The target is Regulator of ribonuclease activity B (RraB) from Gammaproteobacteria, a protein known for modulating the activity of the endoribonuclease RNase E. The surface considered here poses a mixed chemical problem. It is rich in acid, with Glu64, Asp65, Asp66, Asp75, Glu104 and Glu106 all close by, yet between these charges lie greasy and aromatic side chains: Leu7, Ile14, Ile63, Tyr105, Trp108, Tyr111 and Phe112. A binder must therefore satisfy negative charge and cover hydrophobic surface at once, often with neighbouring residues of the same loop.

The binder is a nanobody of 113 residues, a single antibody domain that recognises its target mainly through three loops, CDR1, CDR2 and CDR3. Residues are numbered sequentially along each chain as shown, not by an antibody scheme. Structures and outcomes alike are computed, not measured: every verdict on binding is a prediction that rests on a score of a modelled interface.

Target sequence: MYDLTALRQQTDEIIDNLLKDGSDPEALHIIEHHIAHHDFDKLEKLVVDAYKLGYEISEAEEIEDDQGNVLFVCDIVSEVKLNGDIITAQQQELLPLIEKAAAEYEGWGTYFEDPNAEEDEYGDDGEFFDDEDEADFNNAKVH

Starting binder sequence: QVQLQESGGGLVQPGGSLRLSCAASGTNSGMYTAGWYRQAPGKERELVASITLRGSTNYAESVEGRFTISRDNVKNTLYLQMNSLKPEDTAMYYCRDYRHNSWGQGTQVTVSS

A model of the two together, with the target as the first chain:
């Protein structure tokens, strides 16, 4: 079970730091919720549910966990204002799905320097997310 | 990307204590799930301890009971409290952000008489 009070405090600090570094609170930011799971099929079911709620989904990527085992990661993505109430509401919506899938929530982040950056993890490269009706997890993300 | 900076290393006698810190900074995000690794000369880098966002921890057998990993989610900082230090703990210590696969530059810990 995640501590929502601790998550809110963390979100507020991240936002405060981003604003001090020059982020515009009225601009839309690409917000990435970081998700991990050792079971690709369970991750896939989770991201389909998030997609139905209106989120974009990045390509899954394979990394190594702390014990050297394969871990699948992806981002649940939206474009919203840099606002603690909005991001906390997203967490409150997503965490029940994450816990149902037995996935790990690893926090959230955003791009500060170029909100239009063309990185694969946002699903904006067009190859795997040009069909927004389903998550495209047929391949691990290649570096 | 996330930038990680370790601090708190140094020279200490056997049985002593040190507290390492890893501060995350950068334009993309903070550090959530993270760990400490170490590398002694001529050896491979090995996991020391890790901690998830919800606070689940994992420790290498060689440090269990002596080291404690913790985090300050408000300051986005990872800590490693090292007690009862032994000469075999001598190594360069690195923090790692697993999501971004980012590493710090390292901080040297030397345990010597």
């Amino acid at each position: 079970m995640y501590d929502l009070t601790a998550l809110r405090q963390q979100t507020d600090e991240i936002i405060d730091n981003l604003l001090k570094d020059g982020s515009d609170p009225e601009a839309l930011h690409i917000i990435e919720h970081h998700i991990a799971h050792h079971d690709f099929d369970k991750l896939e079911k989770l991201v389909v549910d998030a997609y139905k709620l209106g989120y974009e989904i990045s390509e899954a990527e394979e990394i190594e966990d702390d014990q050297g085992n394969v871990l699948f990661v992806c981002d649940i993505v939206s474009e919203v204002k840099l606002n603690g109430d909005i991001i906390t509401a997203q967490q409150q919506e997503l965490l029940p799905l994450i816990e149902k899938a037995a996935a790990e929530y690893e926090g959230w982040g955003t791009y500060f320097e170029d909100p239009n950056a063309e990185e694969d993890e946002y699903g904006d490269d067009g190859e795997f997310f040009d069909d927004e009706d389903e998550a495209d997890f047929n391949n691990a993300k290649v570096h | 990307q996330v930038q990680l900076q370790e601090s708190g290393g140094g020279l200490v006698q056997p049985g002593g204590s040190l507290r390492l810190s890893c501060a995350a900074s950068g334009t993309n995000s903070g550090m959530y799930t993270a760990g400490w690794y170490r590398q002694a000369p001529g050896k491979e880098r090995e996991l020391v301890a890790s901690i998830t966002l919800r606070g689940s921890t994992n420790y290498a057998e060689s440090v269990e009971g002596r080291f404690t990993i913790s985090r300050d989610n408000v300051k986005n900082t990872l800590y490693l409290q090292m007690n009862s230090l032994k000469p075999e703990d001598t190594a360069m210590y690195y923090c790692r952000d697993y999501r971004h696969n980012s590493w710090g530059q390292g901080t040297q810990v030397t345990v010597s008489s």

The starting design has no reliably modelled placement on the target, so its contacts cannot be described. It serves as the first lead, and each trial is compared with the lead current at that point.

Trial 1 puts isoleucine in place of Arg96, in CDR3. Judged against the current lead, this substitution is predicted to confer diminished binding to the target, and the lead stands. Neither version is placed reliably, so no contact accounts for the result. On charge alone, the loss of a positive side chain may matter against so acidic a surface.

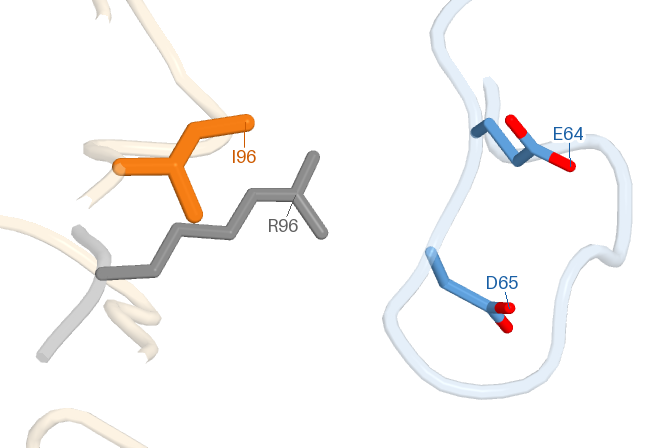
Isoleucine (orange) in place of Arg96 (gray) on the binder, with the target's Glu64 and Asp65 in blue. Dashes in these pictures mark polar contacts in a single prediction; the discussion ignores those that don't recur across predictions.

Trial 2 combines proline in place of Thr52, in CDR2, with threonine in place of Tyr98, in CDR3. The double variant is predicted to lose affinity for the target, and it is not carried forward. With no dependable pose before or after, the model offers no structural reason, and the two substitutions cannot be told apart.

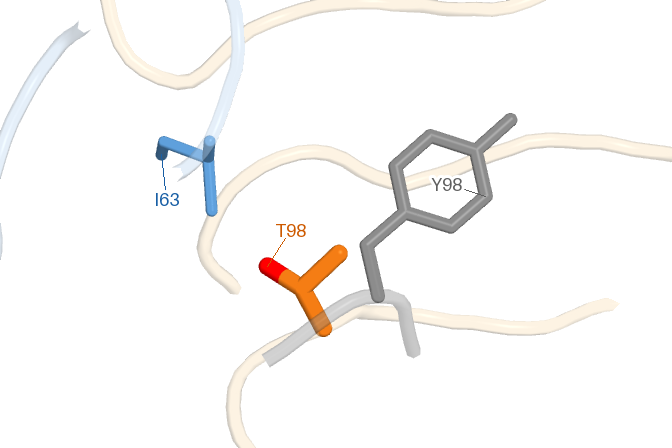
Threonine in place of Tyr98 on the binder, near the target's Ile63, with the old binder laid onto the new pose.

Trial 3 pairs proline in place of Leu53, in CDR2, with histidine in place of Tyr98. The model suggests that this pair hinders recognition of the target, and the current lead is retained. Again the interface is unresolved on both sides of the comparison, so the cause, and the share of each substitution, stay open.

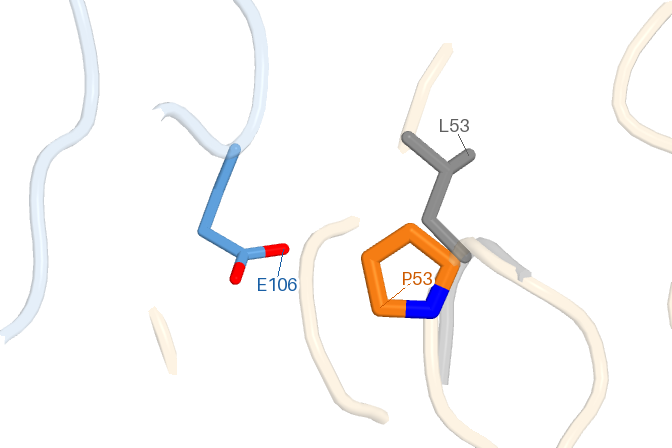
Proline in place of Leu53 on the binder, near the target's Glu106, with the old binder laid onto the new pose.

Trial 4 places tyrosine in place of Asn58, at the end of CDR2. The variant is dropped, since it is predicted to bind the target worse than the lead. No trustworthy contact is available for either residue, and the result goes unexplained.

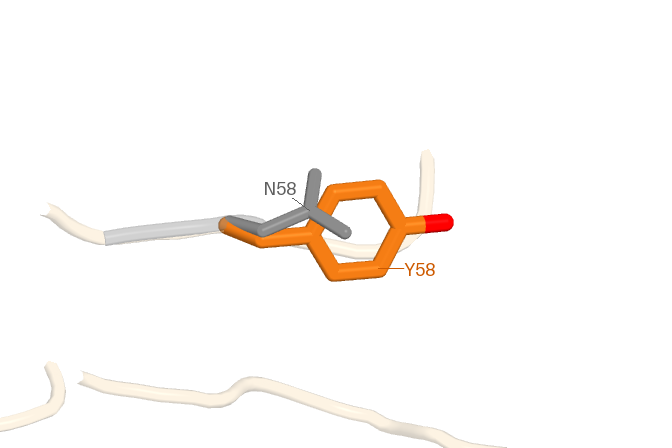
Tyrosine in place of Asn58 on the binder, with the old binder laid onto the new pose and no target residue close enough to be drawn.

Trial 5 joins serine in place of Thr33, in CDR1, to phenylalanine in place of Leu53. The affinity of this variant for the target is estimated to be far higher than that of the current lead, and it becomes the new lead. The interface can now be read. Ser33 hydrogen-bonds to Glu106 of the target, while Phe53 lies against Tyr2, Leu7, Tyr105, Glu106 and Gly107. A large aromatic side chain plausibly suits this partly greasy patch, though the trial does not separate its effect from that of the serine.

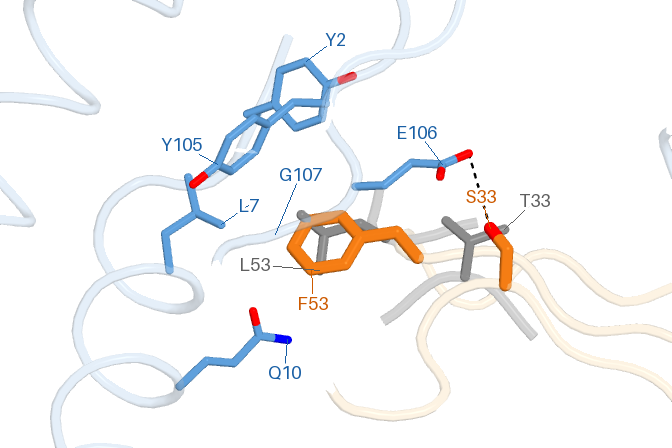
Phenylalanine in place of Leu53 and serine in place of Thr33 on the binder, with the target's Tyr2, Leu7, Gln10, Tyr105, Glu106 and Gly107.

In trial 6 the binder is changed by arginine in place of Tyr32, in CDR1, and serine in place of Asn58. What is predicted to follow for binding is severe impairment, and the lead remains as it was. In the lead, Tyr32 rests on Glu106 and Gly107 of the target, and Asn58 makes only slight contact with Asp66 and Gln67. The variant has no reliable pose. Losing the aromatic ring at position 32 may contribute, but the pair cannot be divided.

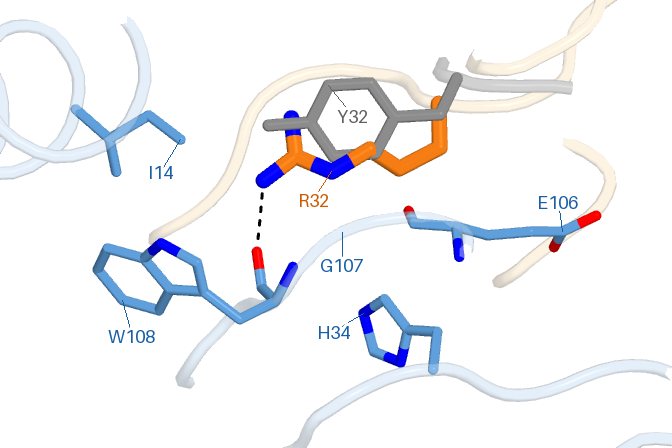
Arginine in place of Tyr32 on the binder, with the target's Ile14, His34, Glu106, Gly107 and Trp108.

Trial 7 sets glycine in place of Asn28, in CDR1. Judged against the current lead, this substitution is predicted to confer essentially no change in binding, and it is not adopted. Asn28 packs against the target's Leu18 and Thr110, and its side chain hydrogen-bonds to the backbone of Thr110; glycine leaves only faint contact with Ile14, Leu18 and Thr110. The pose also shifts, and Arg54 of the binder loses a hydrogen bond to Tyr2 and a salt bridge with Glu104. These losses would suggest a penalty, and the contacts do not show why none is predicted.

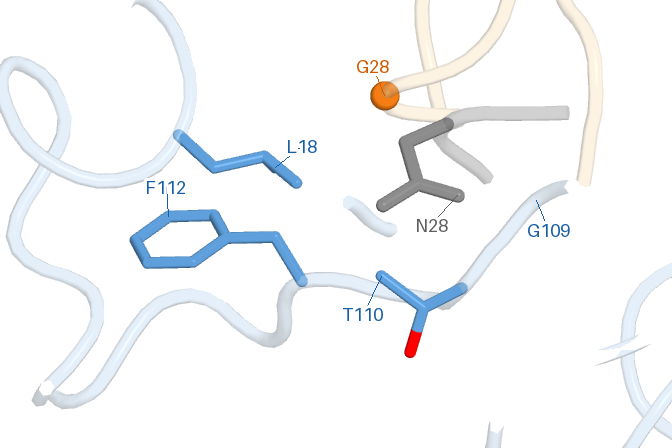
Glycine in place of Asn28 on the binder, with the target's Leu18, Gly109, Thr110 and Phe112.

Trial 8 introduces histidine in place of Phe53. The variant is predicted to lose affinity for the target, so Phe53 stays in the lead. Histidine gains a hydrogen bond to Glu104 and touches Glu104 and Glu106, but gives up Tyr2, Leu7, Tyr105 and Gly107. The pose shifts, and Thr27 acquires a side-chain hydrogen bond to the backbone of Thr110. A smaller, more polar ring probably replaces the lost hydrophobic contact poorly.

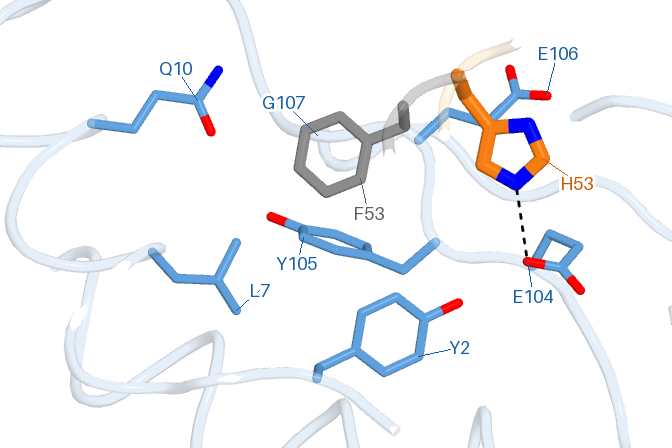
Histidine in place of Phe53 on the binder, with the target's Tyr2, Leu7, Gln10, Glu104, Tyr105, Glu106 and Gly107.

Trial 9 puts aspartate in place of Ser33. The model suggests that this substitution leaves recognition of the target about where it was, and the lead is unchanged. The hydrogen bond from Ser33 to Glu106 gives way to an aspartate lying against that same glutamate, like charge beside like charge. Chemistry would lead one to expect a cost here, and the contacts do not explain its absence.

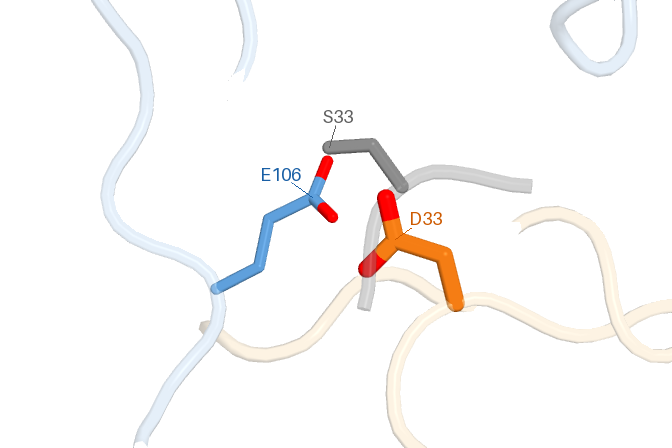
Aspartate in place of Ser33 on the binder, beside the target's Glu106.

Trial 10 places phenylalanine in place of Thr27, in CDR1. The variant is kept: it is predicted to bind the target better, and it becomes the current lead. Thr27 only grazes Thr110, whereas Phe27 packs against His34, Gly109, Thr110 and Tyr111. In CDR3, Arg99 now touches Cys74 and Asn101 touches Ile63. In exchange, Asn28 loses its side-chain hydrogen bond to the backbone of Thr110 and its packing there, and Arg99 loses a hydrogen bond to His34. The added hydrophobic contact probably outweighs these losses.

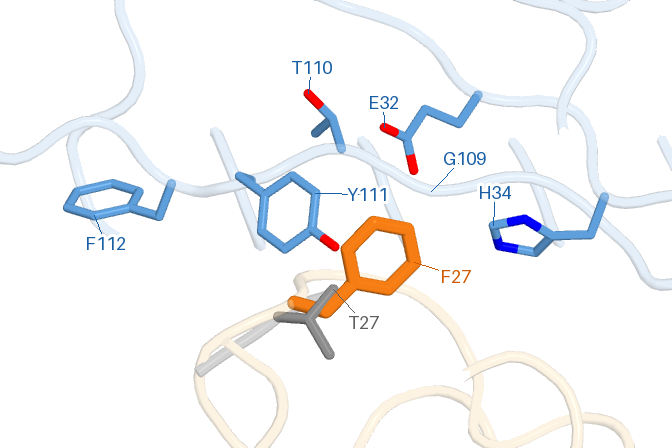
Phenylalanine in place of Thr27 on the binder, with the target's Glu32, His34, Gly109, Thr110, Tyr111 and Phe112.

Trial 11 tests histidine in place of Tyr32. The variant's affinity for the target is estimated to be close to that of the current lead, which is retained. Tyr32 packs against Gln10, Glu106 and Gly107; histidine makes only light contact with His34 and Glu106, and Asn28 loses its contact with Phe112. Histidine does keep an aromatic ring at this position, which may help it to be tolerated, although the thinner contacts alone would not predict a tie.

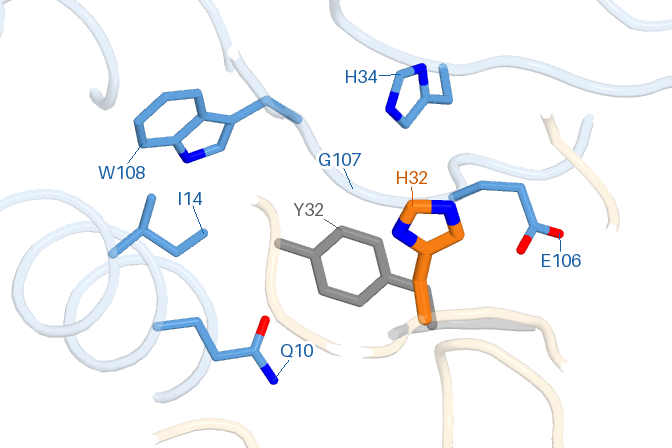
Histidine in place of Tyr32 on the binder, with the target's Gln10, Ile14, His34, Glu106, Gly107 and Trp108.

In trial 12 the binder is changed by leucine in place of Ser29, in CDR1, and tyrosine in place of Arg99, in CDR3. What is predicted to follow for binding is marked impairment, and neither substitution enters the lead. Ser29 has only slight contact with Ile14, Trp108 and Gly109, but Arg99 packs against His34, Val73 and Cys74 and forms a salt bridge with Asp75. The variant has no dependable pose. Tyrosine cannot supply the lost positive charge, a likely part of the cost, though leucine's share is unknown.

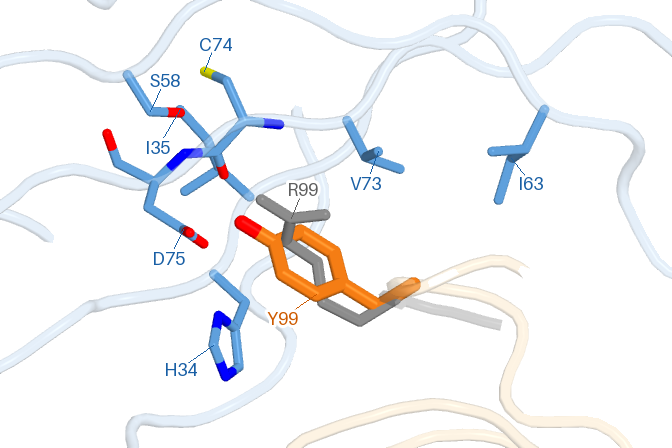
Tyrosine in place of Arg99 on the binder, laid onto the earlier design's pose, with the target's His34, Ile35, Ser58, Ile63, Val73, Cys74 and Asp75.

Trial 13 combines alanine in place of Asn28 with histidine in place of Tyr98. Judged against the current lead, the pair is predicted to confer greatly diminished binding, and it is set aside. Alanine keeps the contact with Leu18 and the backbone-to-backbone hydrogen bond with Thr110 but loses Phe112. Histidine exchanges Tyr98's packing on Asp66 for a light touch on Ile63. Elsewhere, Ser33 loses its hydrogen bond to Glu106, Asn101 leaves Ile63, and Arg99 trades packing on Cys74 for a hydrogen bond to that residue's backbone. The smaller set of contacts fits the decline, but the trial does not say which substitution drives it.

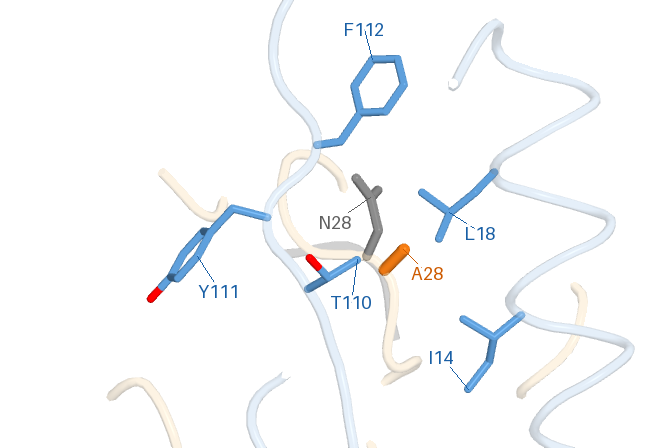
Alanine in place of Asn28 on the binder, with the target's Ile14, Leu18, Thr110, Tyr111 and Phe112.

Trial 14 puts lysine in place of Tyr98. The variant is predicted to lose affinity for the target, and the lead keeps its tyrosine. Lysine packs against Ile63 and forms a salt bridge with Asp66, which looks like a gain on an acidic surface. Yet Asn28 loses Phe112 and Ser50 loses its packing on Asp66. Those losses may offset the new charge pairing, but the contacts do not settle the matter.

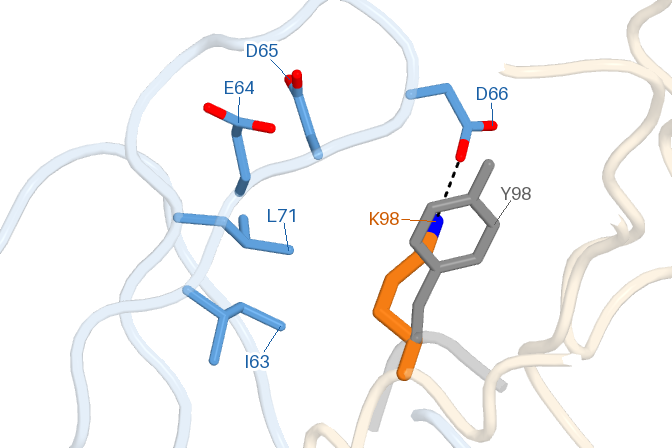
Lysine in place of Tyr98 on the binder, with the target's Ile63, Glu64, Asp65, Asp66 and Leu71.

Trial 15 joins glycine in place of Asn28 to leucine in place of Phe53. The model suggests that this pair strongly hinders recognition of the target, and the lead stands. Glycine retains the backbone-to-backbone hydrogen bond with Thr110 but not the packing on Leu18 and Phe112. Leucine touches only Tyr2 and Tyr105, where Phe53 also covers Leu7, Glu106 and Gly107. Phe27 in turn loses His34, Gly109 and Thr110. The loss of hydrophobic cover is a plausible cause, with the two substitutions still entangled.

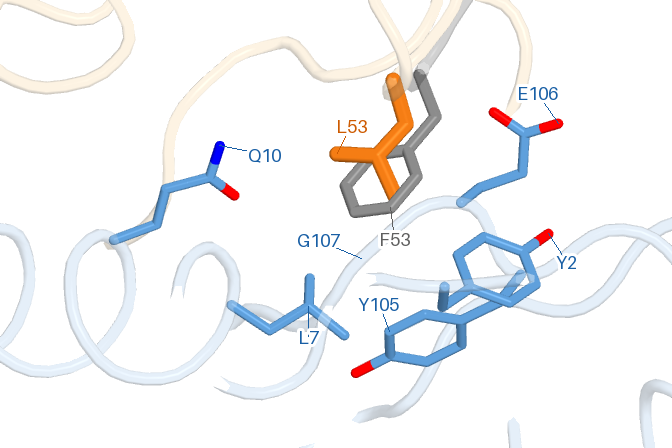
Leucine in place of Phe53 on the binder, with the target's Tyr2, Leu7, Gln10, Tyr105, Glu106 and Gly107.

Trial 16 combines threonine in place of Phe27, which restores the original residue there, with valine in place of Tyr98. The variant is kept: it is predicted to bind the target better, and it becomes the new lead. Thr27 exchanges the broad packing of Phe27 for a side-chain hydrogen bond to the backbone of Thr110 and contact with Tyr111. Val98 leaves Asp66 and lightly touches Ile63, Glu64 and Asp65. Asn28 gains Ile14, Gly109 and a side-chain hydrogen bond to the backbone of Trp108, while losing Leu18 and Phe112; Ser33 loses its bond to Glu106. This lead differs from the one set in trial 5 only by Val98, and it ranks above it, so valine appears favourable when residue 27 is threonine. Whether Phe27 would serve better beside Val98 is untested.

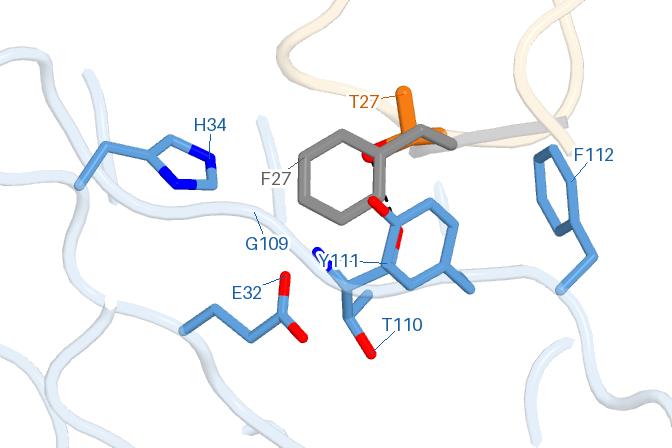
Threonine in place of Phe27 on the binder, with the target's Glu32, His34, Gly109, Thr110, Tyr111 and Phe112.

Trial 17 tests leucine in place of Phe53, now alone. The variant's affinity for the target is estimated to be far lower than that of the current lead, and phenylalanine is retained. Phe53 packs against Leu7, Gln10, Tyr105, Glu106 and Gly107; leucine reaches only Tyr2 and Tyr105. Asn28 gains Leu18, Tyr32 gains Glu106 and Ser33 regains its hydrogen bond to Glu106, but Gly26 loses a backbone-to-backbone hydrogen bond with Phe112, and Asn28 its bond to the backbone of Trp108. Leucine is hydrophobic too, so the smaller, non-aromatic side chain is the likelier weakness.

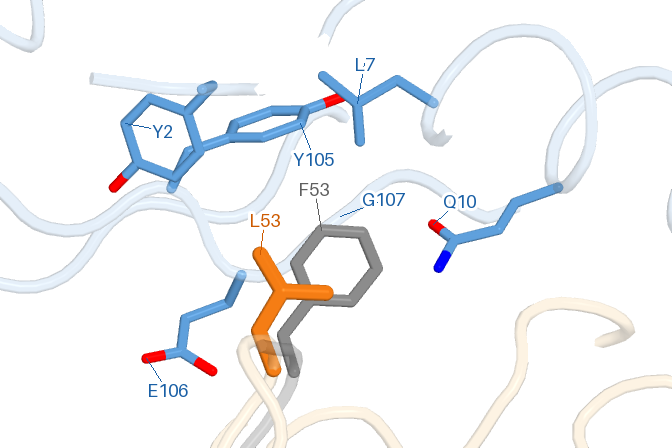
Leucine in place of Phe53 on the binder, in the setting of Thr27 and Val98, with the target's Tyr2, Leu7, Gln10, Tyr105, Glu106 and Gly107.

In trial 18 the binder is changed by threonine in place of Phe53. What is predicted to follow for binding is severe impairment, and the lead is unchanged. Threonine keeps only the contact with Glu106. Asn28 gains Leu18 and Arg54 packs on Glu104, but Thr27 loses its hydrogen bond to the backbone of Thr110, and Asn28 loses both Gly109 and its bond to the backbone of Trp108. A small, partly polar side chain probably leaves the hydrophobic part of this patch uncovered.

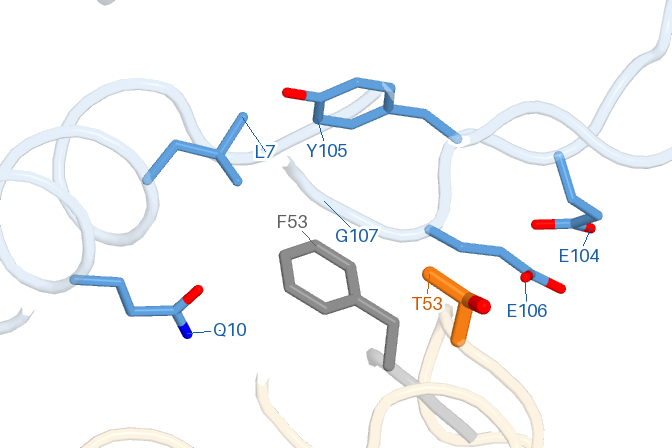
Threonine in place of Phe53 on the binder, with the target's Leu7, Gln10, Glu104, Tyr105, Glu106 and Gly107.

The best design overall is therefore the lead set in trial 16. It differs from the starting binder by Ser33, Phe53 and Val98, is predicted to bind far better, and has a confidently modelled interface.

Best binder sequence: QVQLQESGGGLVQPGGSLRLSCAASGTNSGMYSAGWYRQAPGKERELVASITFRGSTNYAESVEGRFTISRDNVKNTLYLQMNSLKPEDTAMYYCRDVRHNSWGQGTQVTVSS

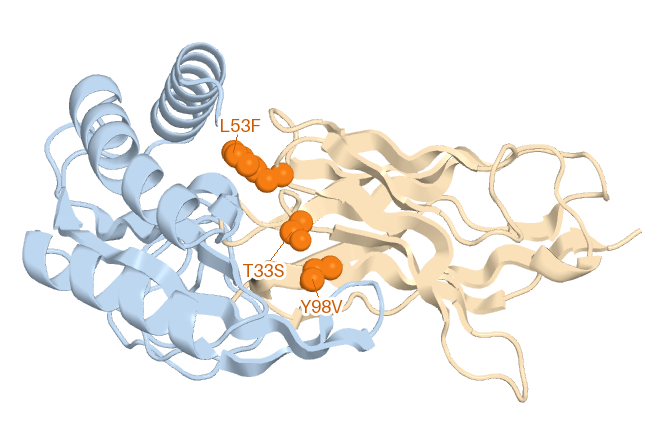
The whole complex of the best design, with the target in pale blue, the binder in pale orange and the side chains that differ from the starting binder as orange spheres.

What this target wants from a binder, as far as the predictions go, is clearest at position 53. They favor phenylalanine there, set against Leu7, Gln10, Tyr105, Glu106 and Gly107. Histidine, leucine and threonine each fall short when tried singly, so the side chain should be large, aromatic and hydrophobic together.

Basic residues appear to answer the acidic surroundings. In the best design Arg54 pairs with Glu104 and also bonds to Tyr2, Arg99 pairs with Asp75, and the side chain of Arg96 bonds to the backbone of Glu64. The predictions favor keeping Arg96; the case for Arg99 is weaker, because it was replaced only together with Ser29, and Arg54 was never varied. Positive charge is not a general remedy, however: lysine at 98 is predicted to be worse despite its salt bridge. Small, hydrophobic valine is favored there, beside Ile63, while histidine and threonine appear only in losing pairs.

In CDR1, Thr27 and Asn28 bond through their side chains to the backbone of the target's 108 to 110 stretch. Phenylalanine at 27 also helps in one setting, and glycine at 28 is tolerated alone in an earlier lead, so neither position has a single firm answer. Position 32 accepts tyrosine or histidine, whereas arginine fails in company with a change at 58. Position 33 tolerates serine or aspartate, and its bond to Glu106 comes and goes between models. The predictions also advise against tyrosine at 58 and, more tentatively, against proline at 52 or 53, since each proline was tried only within a pair.